# Reading the mutations in a minibinder for RuvA

The target is the Holliday junction branch migration complex subunit RuvA, from Actinomycetaceae.

Target sequence: MIASIRGTVSRITTTFAVVEVGGWGVKVFATPDTLSRLREGAEAFLYTSLVASRDDLPSLYGFSEADERDVYEIMQTVSGIGAKVALTLLSVHTPNALRAAVQSKDEAALTRVPGIGKKSAQRIILELGNKLGPAPVAAGEAASPEADPSAVVAGLVGLGWKESDAVAAYEEARTQIPQGTVAQLLRASLQVLGARR

Starting minibinder: SNFISPAARRALIRNAPRARLEGMEEVLSLMIEEVEEMLADPEVDEDDREYYRRLKREIRMMRREVREERRERAEEDQ

Computed backbone of the complex, before any changes:
Amino acid sequence: MIASIRGTVSRITTTFAVVEVGGWGVKVFATPDTLSRLREGAEAFLYTSLVASRDDLPSLYGFSEADERDVYEIMQTVSGIGAKVALTLLSVHTPNALRAAVQSKDEAALTRVPGIGKKSAQRIILELGNKLGPAPVAAGEAASPEADPSAVVAGLVGLGWKESDAVAAYEEARTQIPQGTVAQLLRASLQVLGARR
Amino acid sequence: SNFISPAARRALIRNAPRARLEGMEEVLSLMIEEVEEMLADPEVDEDDREYYRRLKREIRMMRREVREERRERAEEDQ
């Protein structure tokens, strides 16, 4: 029902921000990545989803991209996936990473999300199928900036890895998770390098 | 799997372009979050857990040095 919010950010916490609109301070729950892009005192615009249940007060959830909000709502069509679990899924995976995991039937990627067990992962894969649709044509604008590949390699070398090993691990991670977030690619890279110690 | 000497790490940081230092700080912050999640996994065995604890300490030290270098360069621009 509430599709977006625009206003001045008066407070940011680890789980929500307060957006001031017309004298109202609206609490908006969001992923850590979305919250990290906000600045207290600055104007923000978020795509929103209002979630209400019979036994709980309504809660407003905010997203940096319309596709992210839309995927959040589609995820909740899966039996056993509610508002909080759907937000946790998007805290771990980007919309495109979720598309890739569902299309490739990657249960392991889904079960790594807190609150998602094997049965829930199987339901997500089965019930979503193609419902997430193709990635939107976002012409690089507002796209989440990727970490500079040279910064990733320089960071790994600074930690003591050989440059060739750092490059190889990052490339292997990109092959394993072709639409993964930078955080997912970094985790996979560290796991590859750690396993070869 | 080898942790770099402090002198070599400092040289890497001192020679990095400003844009790379910004990217490095972001990457190192993300690495800390990911290592913390790996440490929270109860299925990680004790040898891997000790390795990840040491890795987290090394990442924190490097991030501190990158932040210090960025601050020093910003002061020089004034």

All structures and binding effects described here are computed predictions, not measurements.

## R20P, L30K, E37K and I59V

What happens with R20P, L30K and E37K in the binder's helix 2, plus I59V in helix 3? The model finds this variant much less likely to bind, so the starting design remains the incumbent, the best so far.

Originally, R20 rests on the target's A154, L30 on V182 and L186, and I59 on L159, while E37 forms a salt bridge with R187. The variant has no reliable placement. Proline disrupts helices, and the lysines bring positive charge to a hydrophobic patch and an arginine, but their effects cannot be separated.

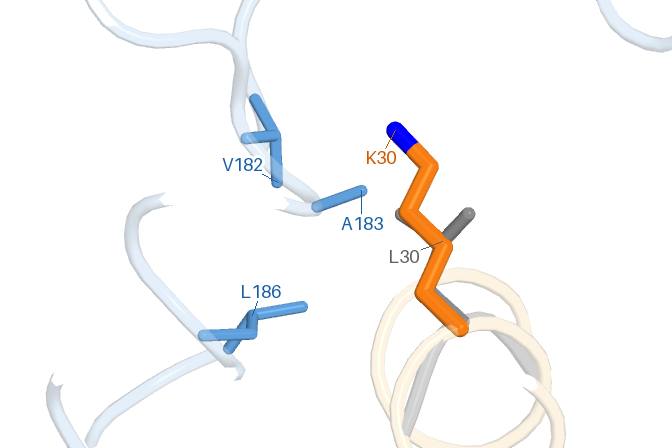
L30K beside target V182, A183 and L186, with the old side chain gray, the new one orange and target residues blue. Throughout, dashed lines are the polar contacts of just the one model drawn; the text goes by what most predictions agree on, which may be fewer bonds.

## R20H

How does R20H fare alone? Binding becomes less likely in the model, and the mutation is dropped. Arginine lies against the target's A154, whereas with histidine no dependable complex emerges. A short, rigid ring may substitute poorly for a long, flexible chain.

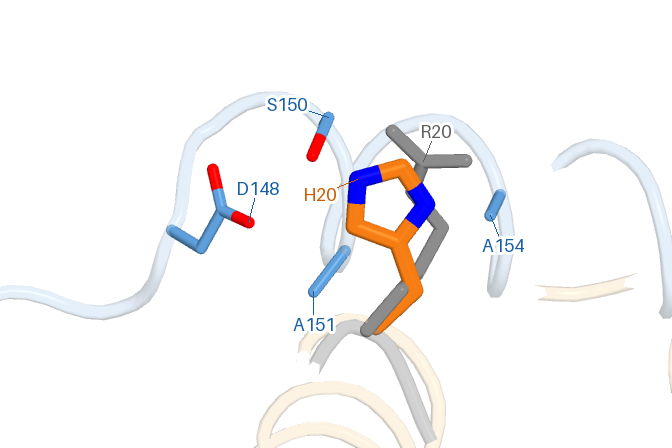
R20H near target D148, S150, A151 and A154.

## L30I

Does swapping L30 for its isomer matter? It does: L30I is more likely to bind, by the model, and becomes the incumbent. Leucine meets the target's V182 and L186, while isoleucine meets A183 and L186. Both are hydrophobic, so branching nearer the backbone presumably fits this patch better.

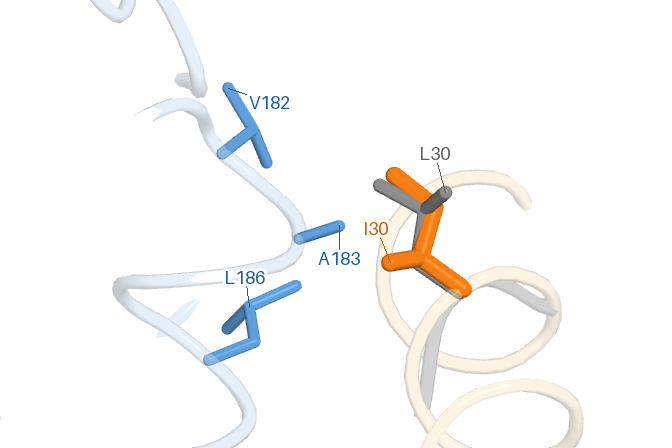
L30I with target V182, A183 and L186.

## E34R and E58L

What about E34R in helix 2 with E58L in helix 3? The predicted chance of binding falls sharply, and neither is kept.

The binder's E34 lies against the target's A183 and R187 and forms a salt bridge with the latter, while E58 only grazes L159. The model cannot place the variant with certainty. Turning attraction to R187 into repulsion is a plausible cause, though E58L may contribute.

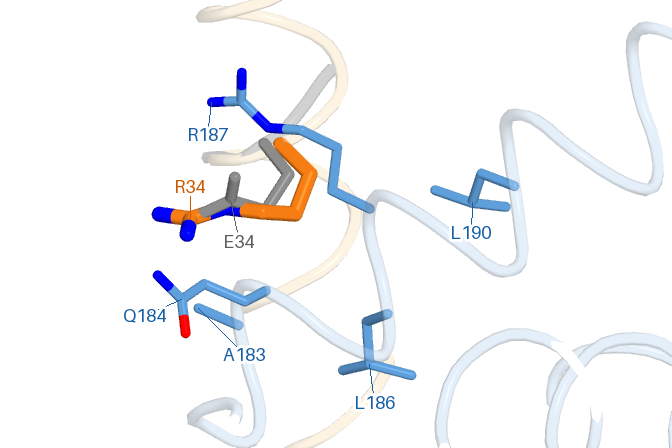
E34R among target A183, Q184, L186, R187 and L190.

## A19G

Will A19G change anything? The variant is about as likely to bind, by the model, and the incumbent stays. Neither residue at this helix 2 position keeps contact with the target, which may explain why losing a methyl group matters so little.

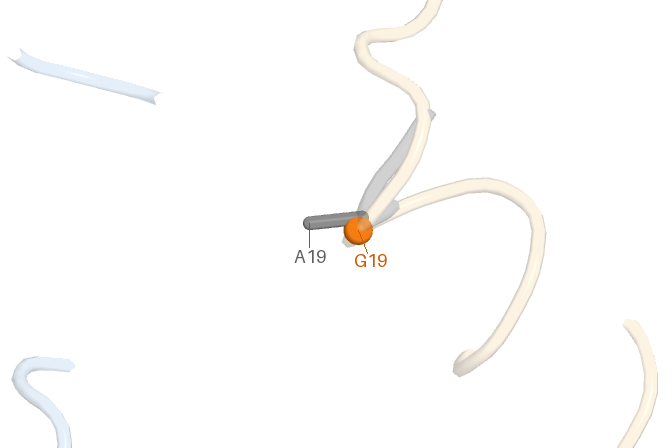
A19G, with no target residue close enough to draw.

## L55G

And glycine in place of L55, in helix 3? The model rates L55G far less likely to bind, and it is discarded.

Leucine only brushes the target's L159 and L190, yet without it there is no trustworthy docked structure. Those light contacts hardly explain the loss. The leucine may support the binder's own fold, and glycine also tends to loosen helices.

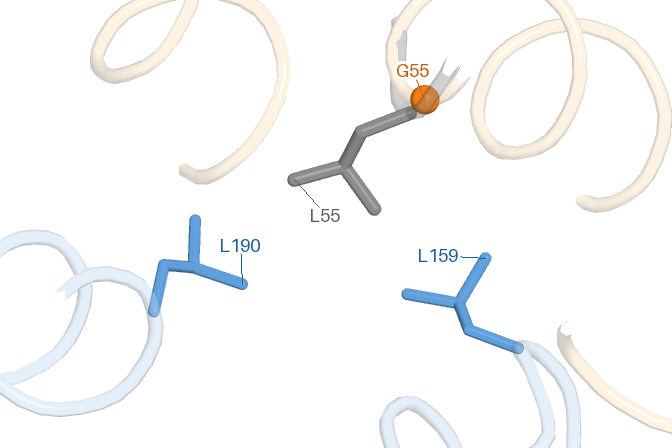
L55G near target L159 and L190.

## E22L and E26D

What follows from E22L and E26D, both in helix 2? The modelled likelihood of binding is roughly unchanged, so the incumbent holds. Neither position engages the target steadily before or after, leaving the new hydrophobic group and the shorter acid with no lasting partner there.

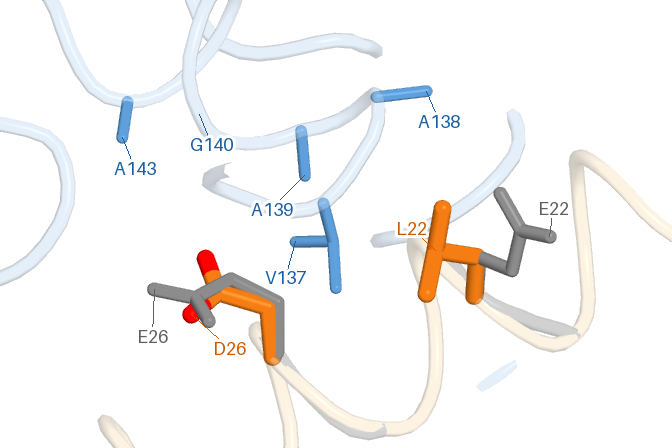
E22L and E26D with target V137, A138, A139, G140 and A143.

## M24F

Can phenylalanine stand in for M24 in helix 2? By the model, M24F is much less likely to bind, and it is set aside.

Methionine fits against the target's small A151 and A154, while the variant finds no convincing position. Both side chains are hydrophobic, so shape is the likelier issue: a broad ring may not fit so close to the target's helix.

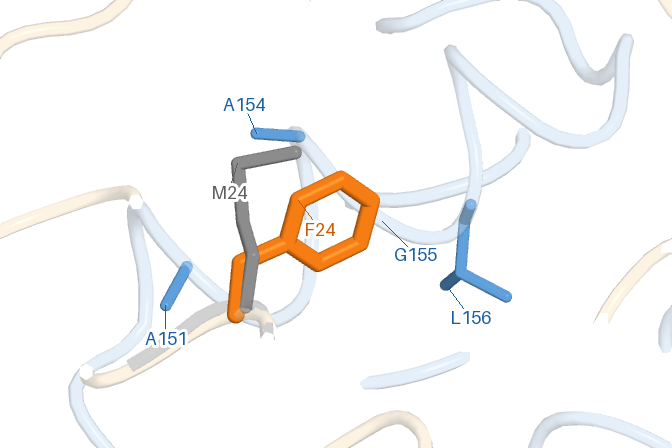
M24F beside target A151, A154, G155 and L156.

## E26R and M38I

How do E26R and M38I do together in helix 2? The model considers this pair more likely to bind, and both enter the incumbent.

Binder position 26 goes from no stable contact to skimming the target's P145. Like methionine before it, I38 lies against R187 and Q191, whose carbon stems can accept a nonpolar neighbor. The binder also shifts on the target. These modest contact changes do not reveal which mutation helps.

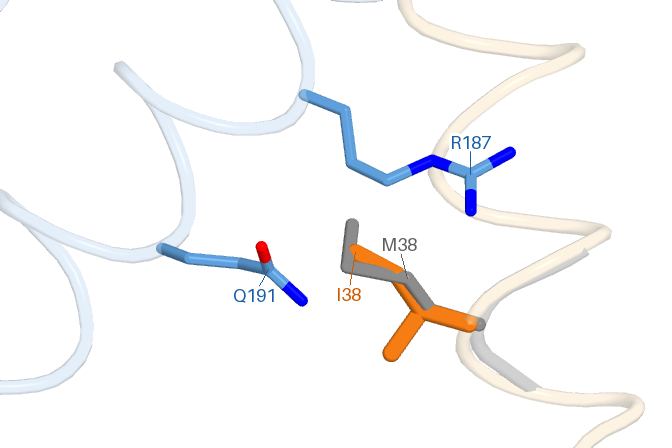
M38I against target R187 and Q191.

## L12D, M31Q, I38T and E58D

Suppose L12D in helix 1 joins M31Q and I38T in helix 2 and E58D in helix 3? Binding is predicted to be far less likely, and all are rejected.

In the incumbent, L12 covers the target's V157, M31 sits against L156, L186 and L190, I38 meets R187 and Q191, and E58 grazes L159. No firm arrangement is predicted for the variant. Making so much hydrophobic surface polar probably undermines the interface, though no single mutation can be blamed.

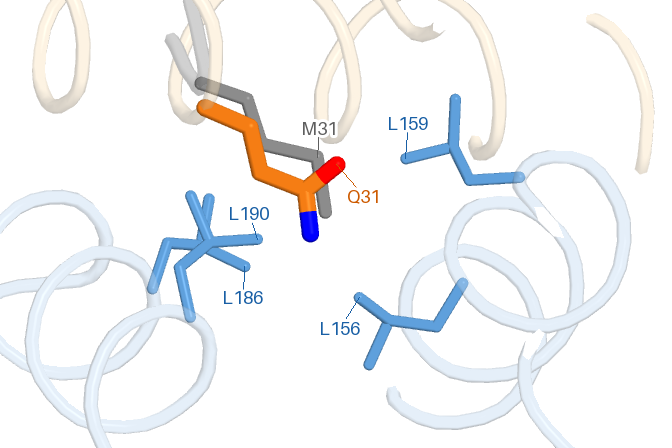
M31Q among target L156, L159, L186 and L190.

## S1I and Y52N

What do S1I, in the binder's opening loop, and Y52N, in helix 3, bring? They leave it much less likely to bind in the model, and the incumbent stands.

Where S1 has no steady contact in the incumbent, I1 reaches the target's G160 and W161. But N52 gives up tyrosine's light touch on L190, Q191 and G194, the binder moves, and its I38 loses R187 and Q191. A new contact in one place can come with losses elsewhere.

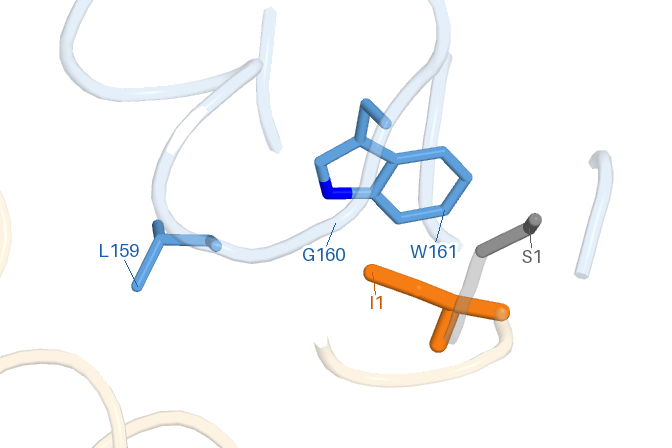
S1I near target L159, G160 and W161.

## G23A and E58Q

Do G23A in helix 2 and E58Q in helix 3 make a difference? The model sees about the same chance of binding, and neither is adopted.

Glycine skims the target's A151, and alanine adds a faint touch on D148. Q58 grazes L159 just as glutamate does, suggesting that charge is dispensable here. The binder's I4 also loses L159, with little apparent net cost.

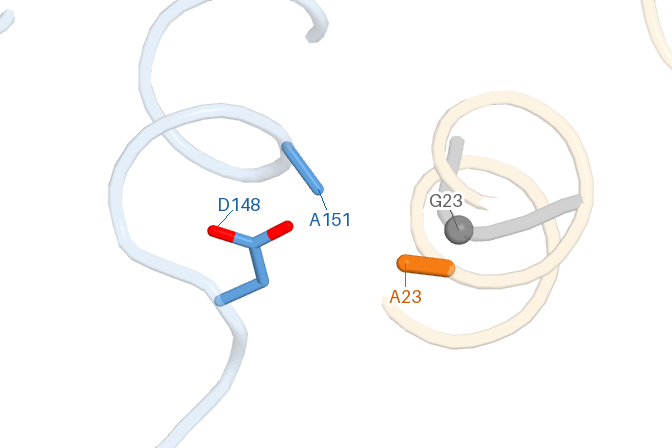
G23A beside target D148 and A151.

## E22Q, I38F, L55V and I59K

How about E22Q and I38F in helix 2, with L55V and I59K in helix 3? This combination is far less likely to bind, according to the model, and goes no further.

E22 has no regular target partner, but I38 meets R187 and Q191, L55 brushes L159 and L190, and I59 rests on L159. The variant's placement is uncertain. Added bulk at 38, lost bulk at 55 and a charge against the target's leucine are all possible causes.

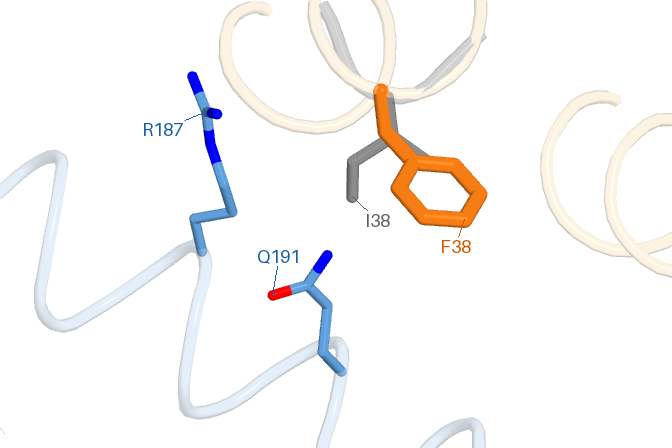
I38F next to target R187 and Q191.

## D48Y

What if D48 in helix 3 becomes tyrosine? The modelled likelihood of binding drops steeply, so aspartate stays.

D48 forms a salt bridge with the target's R197. Tyrosine lies against that arginine but cannot pair with its charge. The binder shifts, its I4 losing L159 and its I38 losing Q191, which suggests that the salt bridge helps position the whole interface.

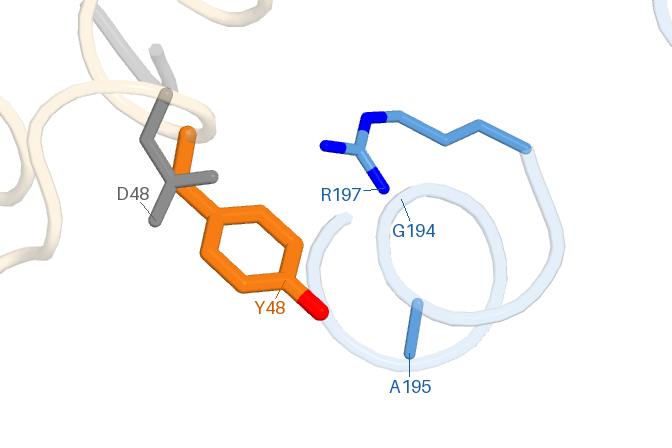
D48Y with target G194, A195 and R197.

## M62Y

How does tyrosine fare in place of M62, in helix 3? M62Y is neither clearly more nor less likely to bind, by the model, and the incumbent is retained.

Tyrosine preserves methionine's contacts with the target's G155, G158 and L159 and adds a hydrogen bond to the backbone of A154, as the binder shifts. The glycines plausibly leave room for a ring, but the extra bond brings no evident net gain.

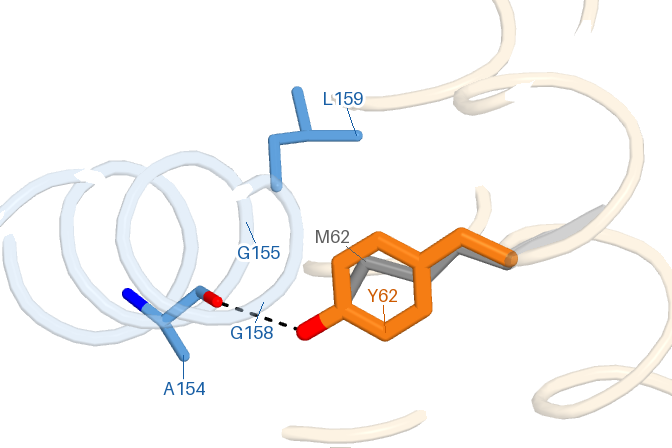
M62Y over target A154, G155, G158 and L159.

## R20M, M24L, Y51F and M62Y

What happens when R20M and M24L in helix 2 accompany Y51F and M62Y in helix 3? The model judges this variant more likely to bind, and it takes over as the incumbent.

Binder position 20 trades the target's A154 for S150 and A151, while L24 keeps A154 and releases A151. F51 retains G194 and R197 and gains W161, a suitable partner for a nonpolar ring. Y62 again covers G155, G158 and L159 and hydrogen-bonds to the A154 backbone. Since M62Y alone is neutral, the gain seems to need at least one of the other mutations.

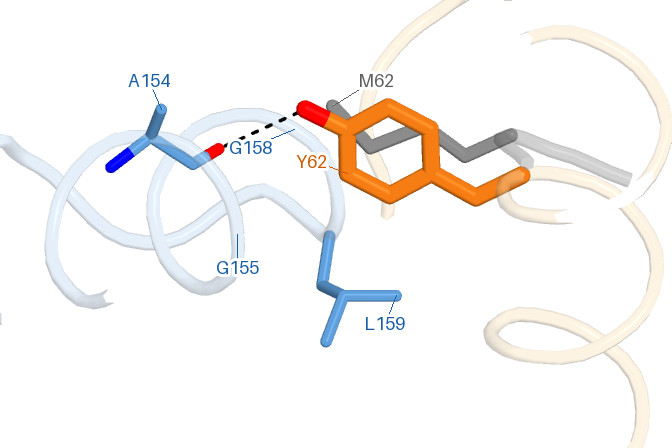
M62Y beside target A154, G155, G158 and L159.

## I4M, E34Q, Y62Q and R73K

Where do I4M in the opening loop, E34Q in helix 2, and Y62Q and R73K in helix 3 lead? The variant is much less likely to bind, by the model, and none is carried forward.

M4 keeps the target's G158 but exchanges L159 for V157, which the binder's L12 loses. Q34 still touches A183 and R187, without the salt bridge. Q62 retains only G158, forfeiting the hydrogen bond, and position 73 has no steady contact either way. The losses at 34 and 62 are plausible contributors, but neither is isolated.

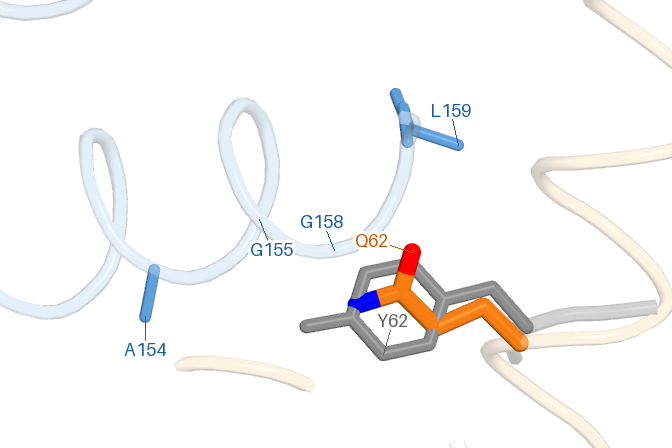
Y62Q near target A154, G155, G158 and L159.

## D77A

Does D77A, at the end of helix 3, matter? The predicted chance of binding barely moves, and the incumbent remains. Neither aspartate nor alanine holds a contact with the target, so this charge appears to contribute little.

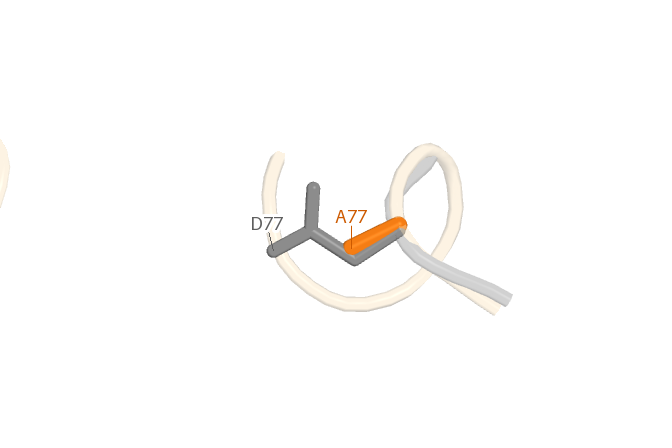
D77A, with no target residue near enough to show.

## What RuvA asks of a binder

The best design carries R20M, M24L, E26R, L30I, M38I, Y51F and M62Y. The model places it on the target with confidence and finds it far more likely to bind than the start.

Final minibinder: SNFISPAARRALIRNAPRAMLEGLERVLSIMIEEVEEILADPEVDEDDREFYRRLKREIRMYRREVREERRERAEEDQ

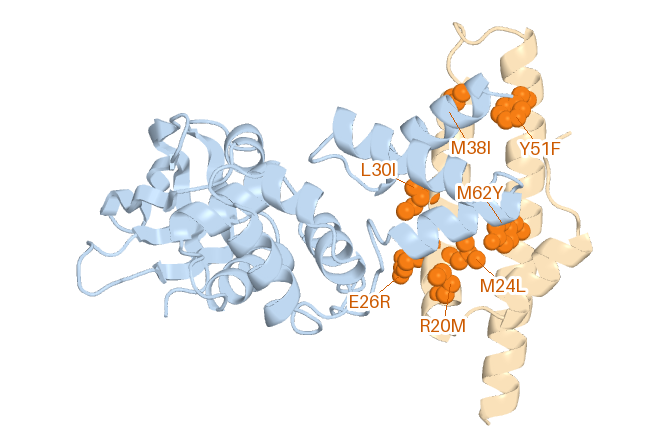
The final complex, with the target pale blue, the binder pale orange and side chains that differ from the start as orange spheres.

The predictions favor a hydrophobic, non-aromatic center on the binder's helix 2. V27, I30 and M31 converge on the target's L186, while M20 and L24 cover S150, A151 and A154, and I38 lies along R187 and Q191. Around this center, the binder's I4 and I59 meet the target's L159, L12 meets V157, and L55 meets W161. Aromatic rings are accommodated at binder position 51, beside W161, and at 62, over G155 and G158.

The predictions also favor acids at binder positions 34 and 48, paired with the target's R187 and R197. The evidence is more direct for D48, because E34 changes only alongside other mutations.

On their own, histidine at 20, phenylalanine at 24, tyrosine at 48 and glycine at 55 each make binding less likely in the model. Combinations that put polar or charged groups on the hydrophobic face also fare poorly, whereas the substitutions tried at binder positions 19 and 77, which keep no steady target contact, make little predicted difference.